# A nanobody against a Bacillales NUDIX protein

A leucine sits in a loop just past the end of a helix, offering a greasy side chain for a binder to gather around. It belongs to the target, a NUDIX domain-containing protein from Bacillales, and the binder is a nanobody. All structures and changes in binding described here come from computation, not measurement.

Target sequence: MNHPIRVKAGALIIQDQKVLLAKFKDENGIHYNLPGGGVEKGESTSEAAVREAKEEAGVDVIVANLAFIYEYAPHQNDYIFGNTPNLSLFFDCRISGMDSPLPDSPDLNQVGAEWILIVKLETITLYPKIQPQIKAYAAGLYSADLIEESRLGK

Starting nanobody: EVQLVESGGGLVQAGGSLRLSCAASGFTSSNYIMTWYRQAPGKEREWVAAILHTGRSNYADSVKGRFTISRDNSKNTVYLQMNSLKPEDTAVYYCNVLDLDGEYEEGDYWGQGTQVTVSS

In silico complex, binder last:
């Protein structure tokens, strides 16, 4: 039996009033995520964030601090994102090297990575829908907090 | 209905000062950020300064030391004191409120803007 909560890690990469997002296309159209994914065997959460930034955004980063934590509890959200509960730790990351085009092992549906102006975050489809928290963090006025999917806007 | 009304813009000579006001009505959230943005012709809207409902504030590097954001603790009114103005500060200044409690479906709200023109 798997543990009831899966741990994920991701990277919040903000530069020049823009945030770097992974871009996806599926049958419902274009959507974006913060670079991130499951923590793998043998790595810490911050190591997973660095790895995911490289894989999904093509950048080498240094972790500065924890920005915020996101929780998906399926039973509180009509299982809209599946049956697996998760906690995603999003780290404030600074680019330390800029080389890459798209990553070596992109997700099946990933079509790229893109810098998005923070002031325009409401113009894109972002999952989870944490545009307010990203904006508040970018303003330097938001400390680490738990963001529950059940409390986000639709 | 949430409404934001900016005022206090105008024409001022370089080195001068202006004080902008933003009055919010219809907004009842207790956990929010009020922000000033600006937009010069042909450019993207640029973040300038923000203030949390607690009074904590932050500034863009380009205005730090010259601009001061503040709020009236008894009202939903925010001020932007702009000193040592430069021609580069010429823009329409917009007020924004961002609801952090999730009480409003839109997430944030914008005013109509007030013009600031700094002549050399």
């Amino acid at each position: 039996m798997n543990h009831p909560i899966r741990v994920k890690a991701g990277a919040l990469i903000i530069q020049d009033q823009k945030v770097l997002l992974a871009k996806f296309k599926d049958e419902n159209g274009i959507h974006y995520n913060l670079p991130g994914g499951g923590v793998e065997k043998g790595e810490s959460t911050s190591e997973a964030a660095v790895r995911e930034a490289k894989e999904e955004a093509g950048v080498d980063v240094i972790v500065a601090n924890l920005a915020f934590i996101y929780e998906y509890a399926p039973h509180q959200n009509d299982y809209i994102f599946g049956n697996t509960p998760n906690l995603s730790l999003f780290f404030d990351c600074r680019i330390s090297g800029m080389d890459s085009p798209l990553p070596d092992s992109p997700d099946l549906n990933q079509v790229g990575a893109e810098w998005i102006l923070i002031v325009k975050l409401e113009t894109i489809t972002l999952y989870p829908k944490i545009q307010p928290q990203i904006k508040a963090y970018a303003a330097g006025l938001y400390s680490a907090d738990l963001i529950e999917e059940s409390r986000l806007g639709k | 209905e949430v409404q934001l009304v900016e005022s206090g813009g105008g024409l001022v000579q370089a080195g001068g000062s202006l004080r902008l006001s933003c009055a919010a009505s219809g907004f009842t959230s207790s956990n929010y950020i009020m922000t000033w943005y600006r937009q010069a012709p042909g450019k993207e809207r640029e973040w300038v300064a923000a203030i949390l409902h607690t009074g904590r504030s932050n500034y863009a590097d380009s205005v730090k030391g010259r601009f001061t954001i503040s709020r009236d603790n008894s009202k939903n009114t925010v001020y932007l004191q702009m000193n040592s103005l430069k021609p580069e500060d010429t823009a329409v200044y917009y007020c924004n409120v961002l609801d952090l409690d999730g009480e409003y479906e839109e997430g944030d709200y914008w005013g109509q803007g007030t013009q600031v023109t700094v002549s050399s």

Residues are numbered sequentially along each chain, without an antibody numbering scheme. That leucine is target L141, and the binder's I33 in CDR1 and R56 and N58 in CDR2 lie against it. The binder's framework covers target V119, while CDR3 meets the helical stretch holding target P132 and K135. Each step applies several mutations together to the best design so far.

## The loop around L141

Step 1 makes I33L, R56I and G102D, and predicted affinity is much lower. Binder I33 had rested on target A136 and L141, while R56 lay along L141 and hydrogen-bonded to the backbone of target G140. G102, in CDR3, had no lasting partner. The variant cannot be placed reliably, but isoleucine has no side-chain donor, so losing the hydrogen bond is a plausible cause.

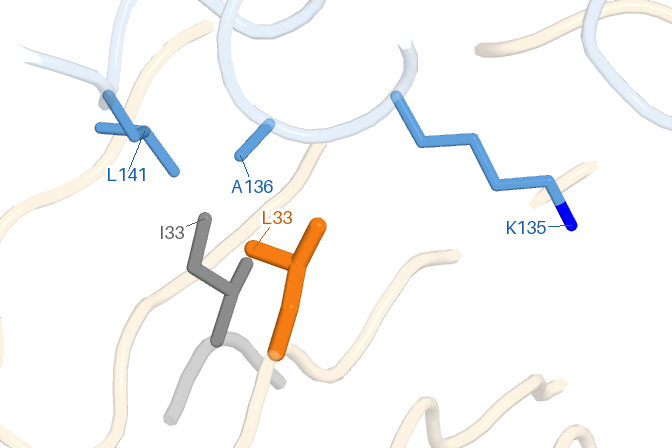
I33L near target K135, A136 and L141, with the old side chain gray, the new one orange and target residues blue. Throughout, dashed lines are the polar contacts of just the one model drawn; the discussion ignores those that don't recur across predictions.

With I51V, R56T and E105D in step 2, computed binding drops sharply. Binder I51 and E105 had only grazed target L141 and K154, respectively. No dependable complex emerges, though threonine is probably too short to reproduce arginine's reach to the target backbone.

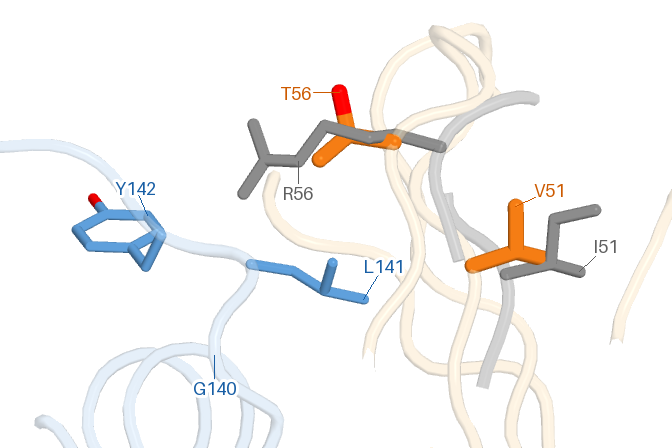
R56T and I51V beside target G140, L141 and Y142.

Step 3, combining R56G, E105I and D108G, is far inferior by the score. The glycines remove both R56's hold on the loop and binder D108's salt bridge to target K135. Either loss could matter, and the binding geometry is too uncertain to say more. The starting design remains the best design so far.

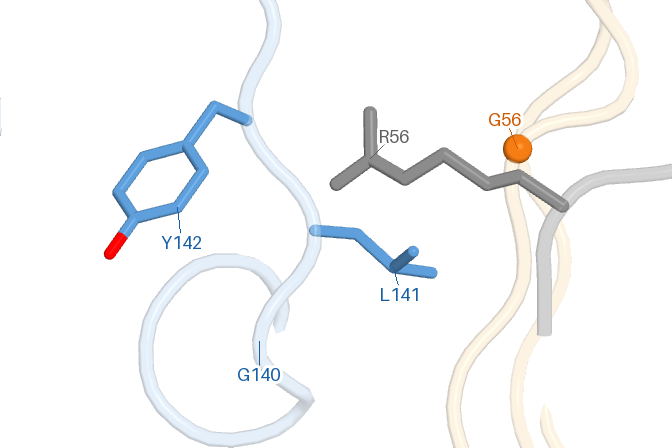
R56G beside target G140, L141 and Y142.

## Between E122 and K135, and the neighbouring contacts

Step 4 brings I33L, E103R and D108Y, and predicted affinity is higher. Binder L33 keeps isoleucine's contacts, and position 103 has no lasting partner before or after. D108 had paired with target K135 but also sat near the negative target E122. Tyrosine gives up the salt bridge, removes that repulsion and lies against target E122, Q131 and K135. An aromatic ring can rest on the carbon stems of such polar side chains, which may explain the gain. All three mutations carry forward.

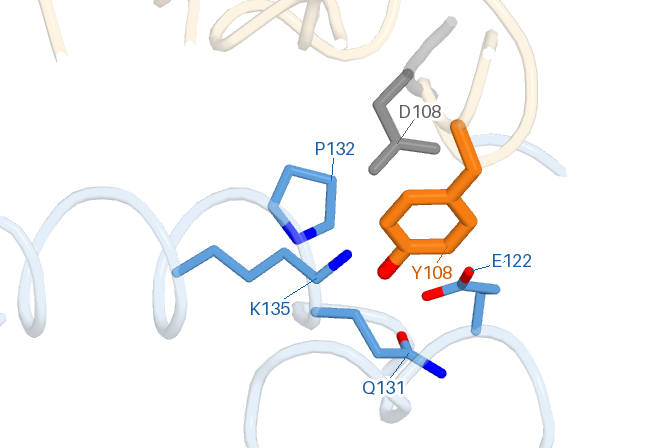
D108Y among target E122, Q131, P132 and K135.

After L52Y, G102S and E105Q in step 5, computed binding goes down steeply. Binder L52 had pressed against target L141, while G102 and E105 skimmed the target's tail, which runs from R151 to K154. Tyrosine may be too bulky beside L141, but there is no trustworthy complex in which to check.

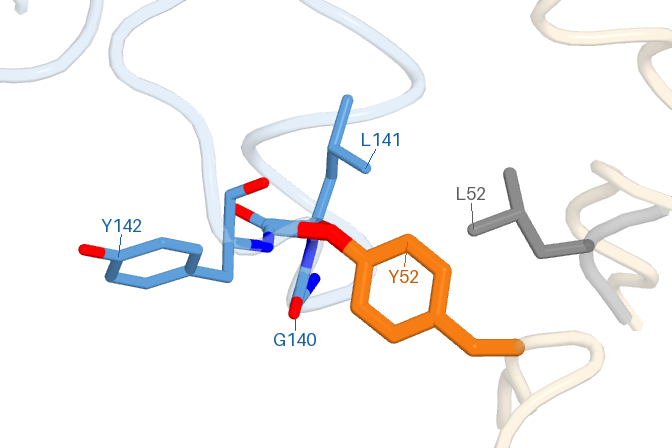
L52Y next to target G140, L141 and Y142.

Step 6 tries D101E, G102D and Y108D, and the result is far inferior by the score. Binder D101 had formed a salt bridge with target R151. The longer glutamate loses it, and position 102 comes away from the tail. Binder R103 now lies against R151, positive beside positive. D108 regains both the K135 bridge and the repulsion from E122, and binder W47 picks up target Q17. The worsened charge pairing at R151 is a plausible cost.

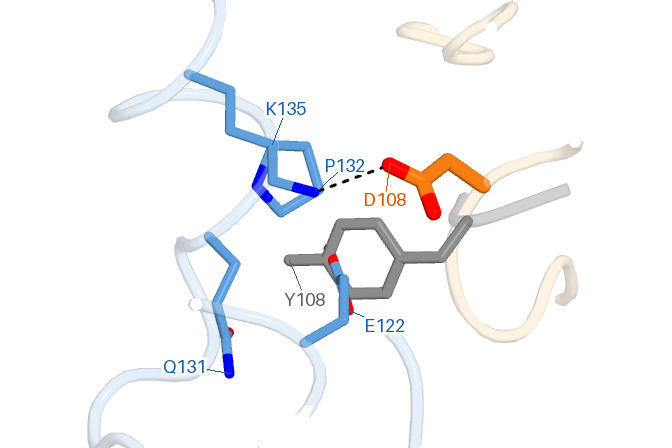
Y108D among target E122, Q131, P132 and K135.

In step 7, L98V, G107S and Y108D send computed binding up. In CDR3, the smaller V98 lets go of target K135 but stays on P132, and S107 adds a contact with that proline. D108 again bridges to K135 while lying against the like-charged E122. Since Y108D also appears in step 6, its effect cannot be read apart from its companions, and a better fit around P132 may be the gain here. This becomes the best design so far.

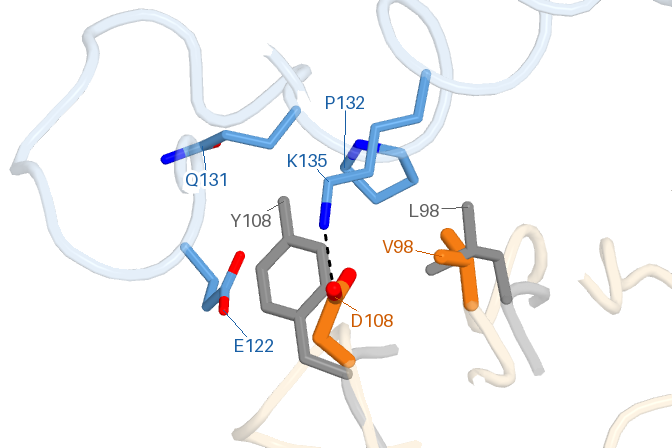
Y108D and L98V near target E122, Q131, P132 and K135.

## CDR3 along P132 and the tail, with CDR2 alongside

Step 8 introduces S57K, V98L and G102L, leaving predicted affinity much lower. Binder position 57 only brushes target L141 with either side chain. L98 reaches target K135 again, but L102 loses glycine's light touch on the tail. Binder S107 also leaves P132, and binder W110 loses a hydrogen bond to target E122. The larger side chains may be unsettling CDR3 and the framework next to it.

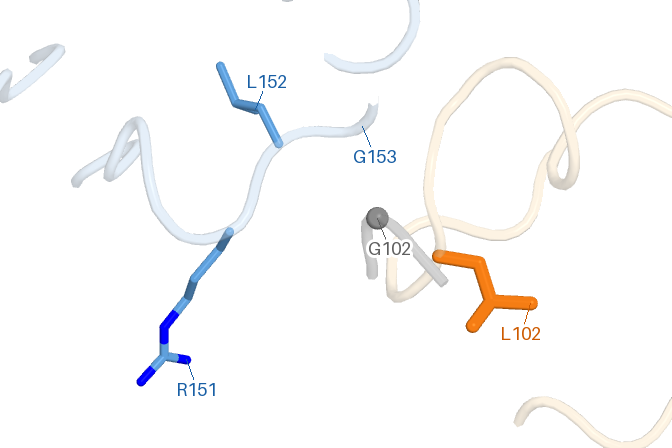
G102L near target R151, L152 and G153.

The step 9 variant, with V98L, L100K and E105L, is far inferior by the score. Binder V98 and L100 had both rested on target P132, and E105 had grazed target K154. The new arrangement is unresolved, but lysine brings a charge to a nonpolar contact in a region already rich in target lysines, which is probably unfavorable.

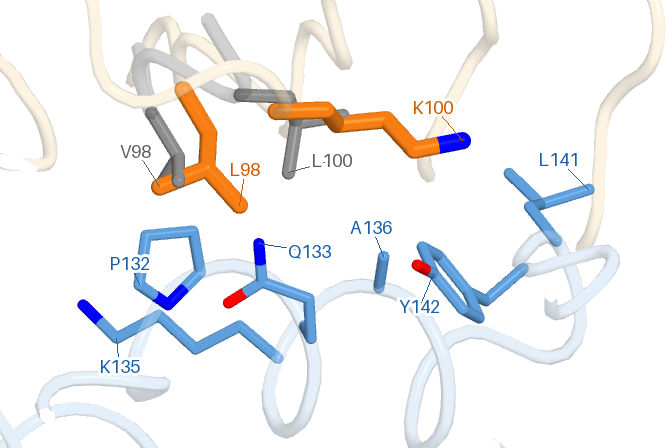
L100K and V98L with target P132, Q133, K135 and A136.

Step 10 makes A50L, S57A and D108R, and computed binding falls a long way. Binder A50 had sat at the edge of target A139 and L141, with S57 also just reaching L141. No convincing complex is found. Leucine may crowd position 50, and arginine at 108, though complementary to target E122, would replace attraction to K135 with repulsion.

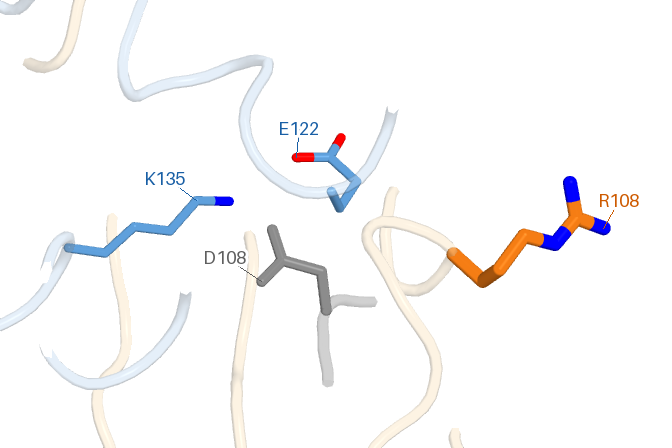
D108R near target E122 and K135, with the variant laid onto the earlier design's pose.

For R56I, G102S and R103E in step 11, predicted affinity is far lower. Binder I56 still lies on target L141 but lacks the hydrogen bond that arginine makes, in the current design, to that residue's backbone. S102 skims the tail as glycine did, E103 gains only faint contact there, and binder S107 slips off target P132. This suggests that nonpolar contact alone is not enough at position 56, although the other mutations may share the blame.

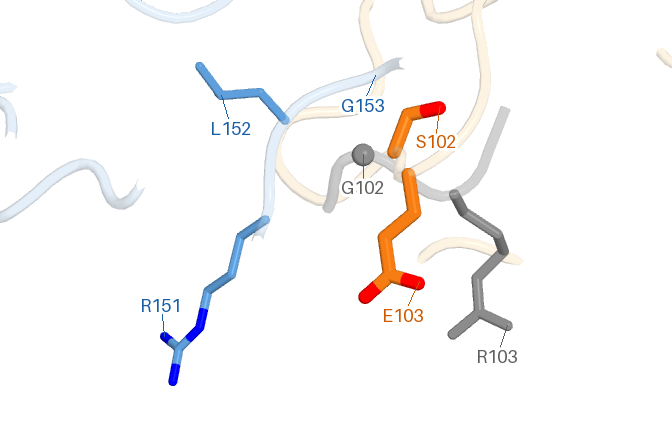
G102S and R103E near target R151, L152 and G153.

Step 12 combines R56I, V98L and G102D, and computed binding again goes down heavily. The mutations remove the hydrogen-bond donor at target L141, enlarge the side chain on P132 and put a charge by the tail. The variant has no reliable placement, so their effects cannot be separated.

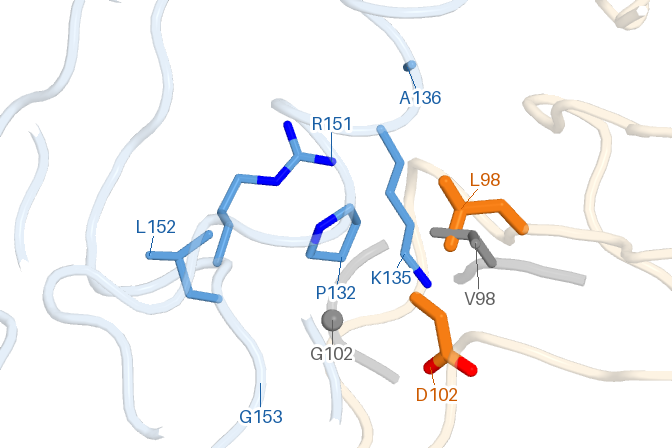
V98L and G102D with target P132, K135, A136, R151, L152 and G153.

With A50Q, G102S and Y104F, step 13 is greatly inferior by the score. Binder A50 had only marginal contact with target A139 and L141, as had G102 and Y104 with the tail, and the new complex is uncertain. Those light contacts explain little. Glutamine, like leucine, may need more room than position 50 offers, or CDR3 may depend on glycine's flexibility at 102.

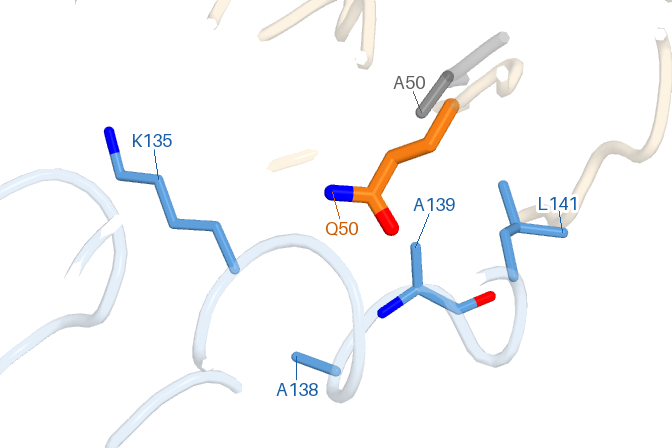
A50Q near target K135, A138, A139 and L141.

Step 14 applies L33A, R56F and G102V, and predicted affinity is much lower. Alanine shortens the binder side chain resting on target A136, phenylalanine cannot hydrogen-bond to the L141 backbone, and valine restricts the CDR3 backbone near the tail. Any of these could contribute, since the variant cannot be positioned with confidence. The step 7 design is still the best design so far.

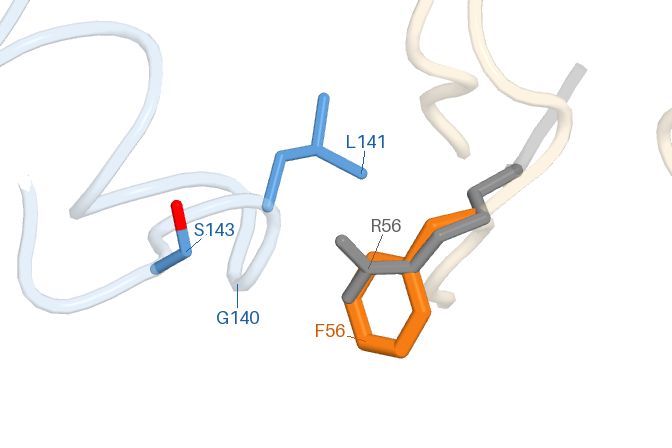
R56F beside target G140, L141 and S143.

## Around K129

Step 15 makes S29A, Y104D and D108Y, and the design is superior by the score. Binder position 29, in CDR1, stays clear of the target. Y104 had merely brushed target G153, whereas D104 forms a salt bridge with target K129. Y108 trades the K135 bridge and E122 repulsion for ring contact with target E122, P132 and K135, while binder S107 loosens from P132. The new charge pair and the ring probably both help, though neither is tested alone. All three mutations are kept.

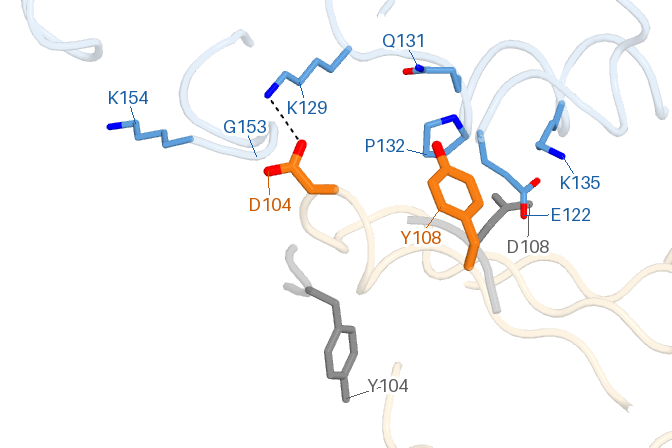
D108Y and Y104D with target E122, K129, Q131, P132 and K135.

After D99R, D101T and D104E in step 16, computed binding goes down sharply. Binder D99 and D101 had only light contact with target P132 and R151, respectively, while D104 held K129. No dependable complex results. Losing two acids and gaining an arginine plausibly makes CDR3 a poorer match for this basic region.

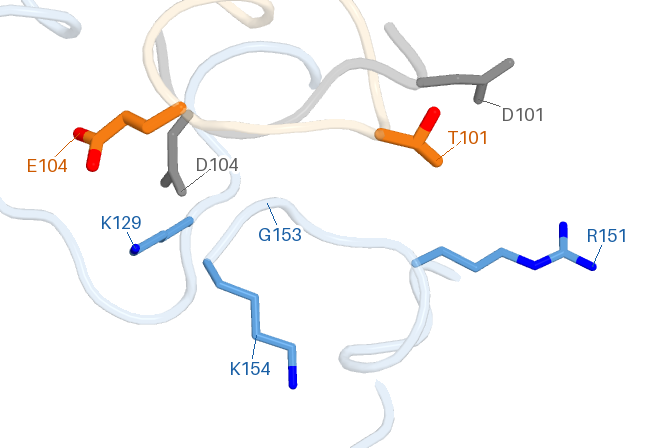
D104E and D101T near target K129, R151, G153 and K154.

Step 17 tries I51P, D104E and S107R, and predicted affinity is far lower. Binder P51 loses isoleucine's slight touch on target L141, and E104 fails to keep the K129 salt bridge despite having the same charge. R107 hydrogen-bonds to the K129 backbone and leans on P132, but the whole nanobody shifts. Binder W47 gains a backbone hydrogen bond with target Q17 and binder H53 meets L141, while R56 and N58 leave L141 and R56 loses its bond to the G140 backbone. Proline may distort the start of CDR2, and the new contacts apparently do not repay the lost ones.

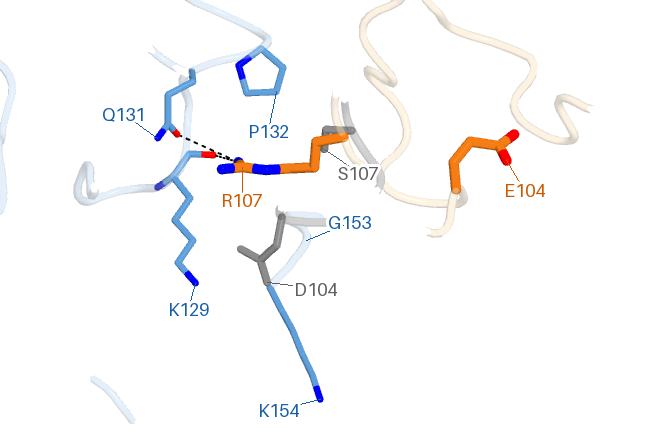
S107R and D104E near target K129, Q131, P132, G153 and K154.

## The whole interface

The best design overall comes from step 15 and carries S29A, I33L, L98V, E103R, Y104D, G107S and D108Y. Its predicted affinity is much higher than the starting design's, and its interface is modelled with confidence.

Final nanobody: EVQLVESGGGLVQAGGSLRLSCAASGFTASNYLMTWYRQAPGKEREWVAAILHTGRSNYADSVKGRFTISRDNSKNTVYLQMNSLKPEDTAVYYCNVVDLDGRDEESYYWGQGTQVTVSS

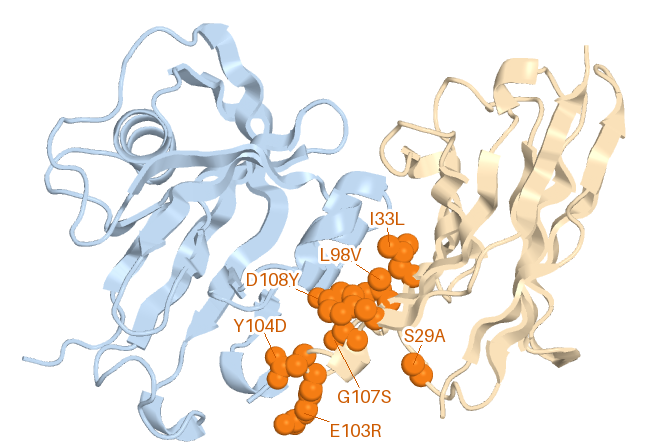
The final complex, with the target pale blue, the binder pale orange and side chains that differ from the start as orange spheres.

The predictions favor a binder that covers target L141 and hydrogen-bonds to the backbone around it. Binder L52, R56 and N58 supply the cover, with R56 bonding to G140 and L141, and N58 to A139. Nearby, binder L33 rests on target A136, and W47 on Q17 and A139. The framework contacts, never mutated, place Y37, R45 and W110 on target V119, pair E44 with target K120 and bond W110 to target E122.

In CDR3, the predictions favor nonpolar V98 and L100 on target P132, with L100's backbone bonding to target Q133. They also favor a short acid at 104 for target K129, and tyrosine at 108 across E122, P132 and K135, though aspartate can serve there too.

Changes to avoid, as far as these grouped mutations show, are replacing binder R56 or G102, enlarging A50 or L52, returning V98 to leucine, lengthening D104, putting proline at 51, and adding positive charge at 99, 100, 107 or 108. Each appears only in designs with much lower predicted affinity, though always alongside other mutations.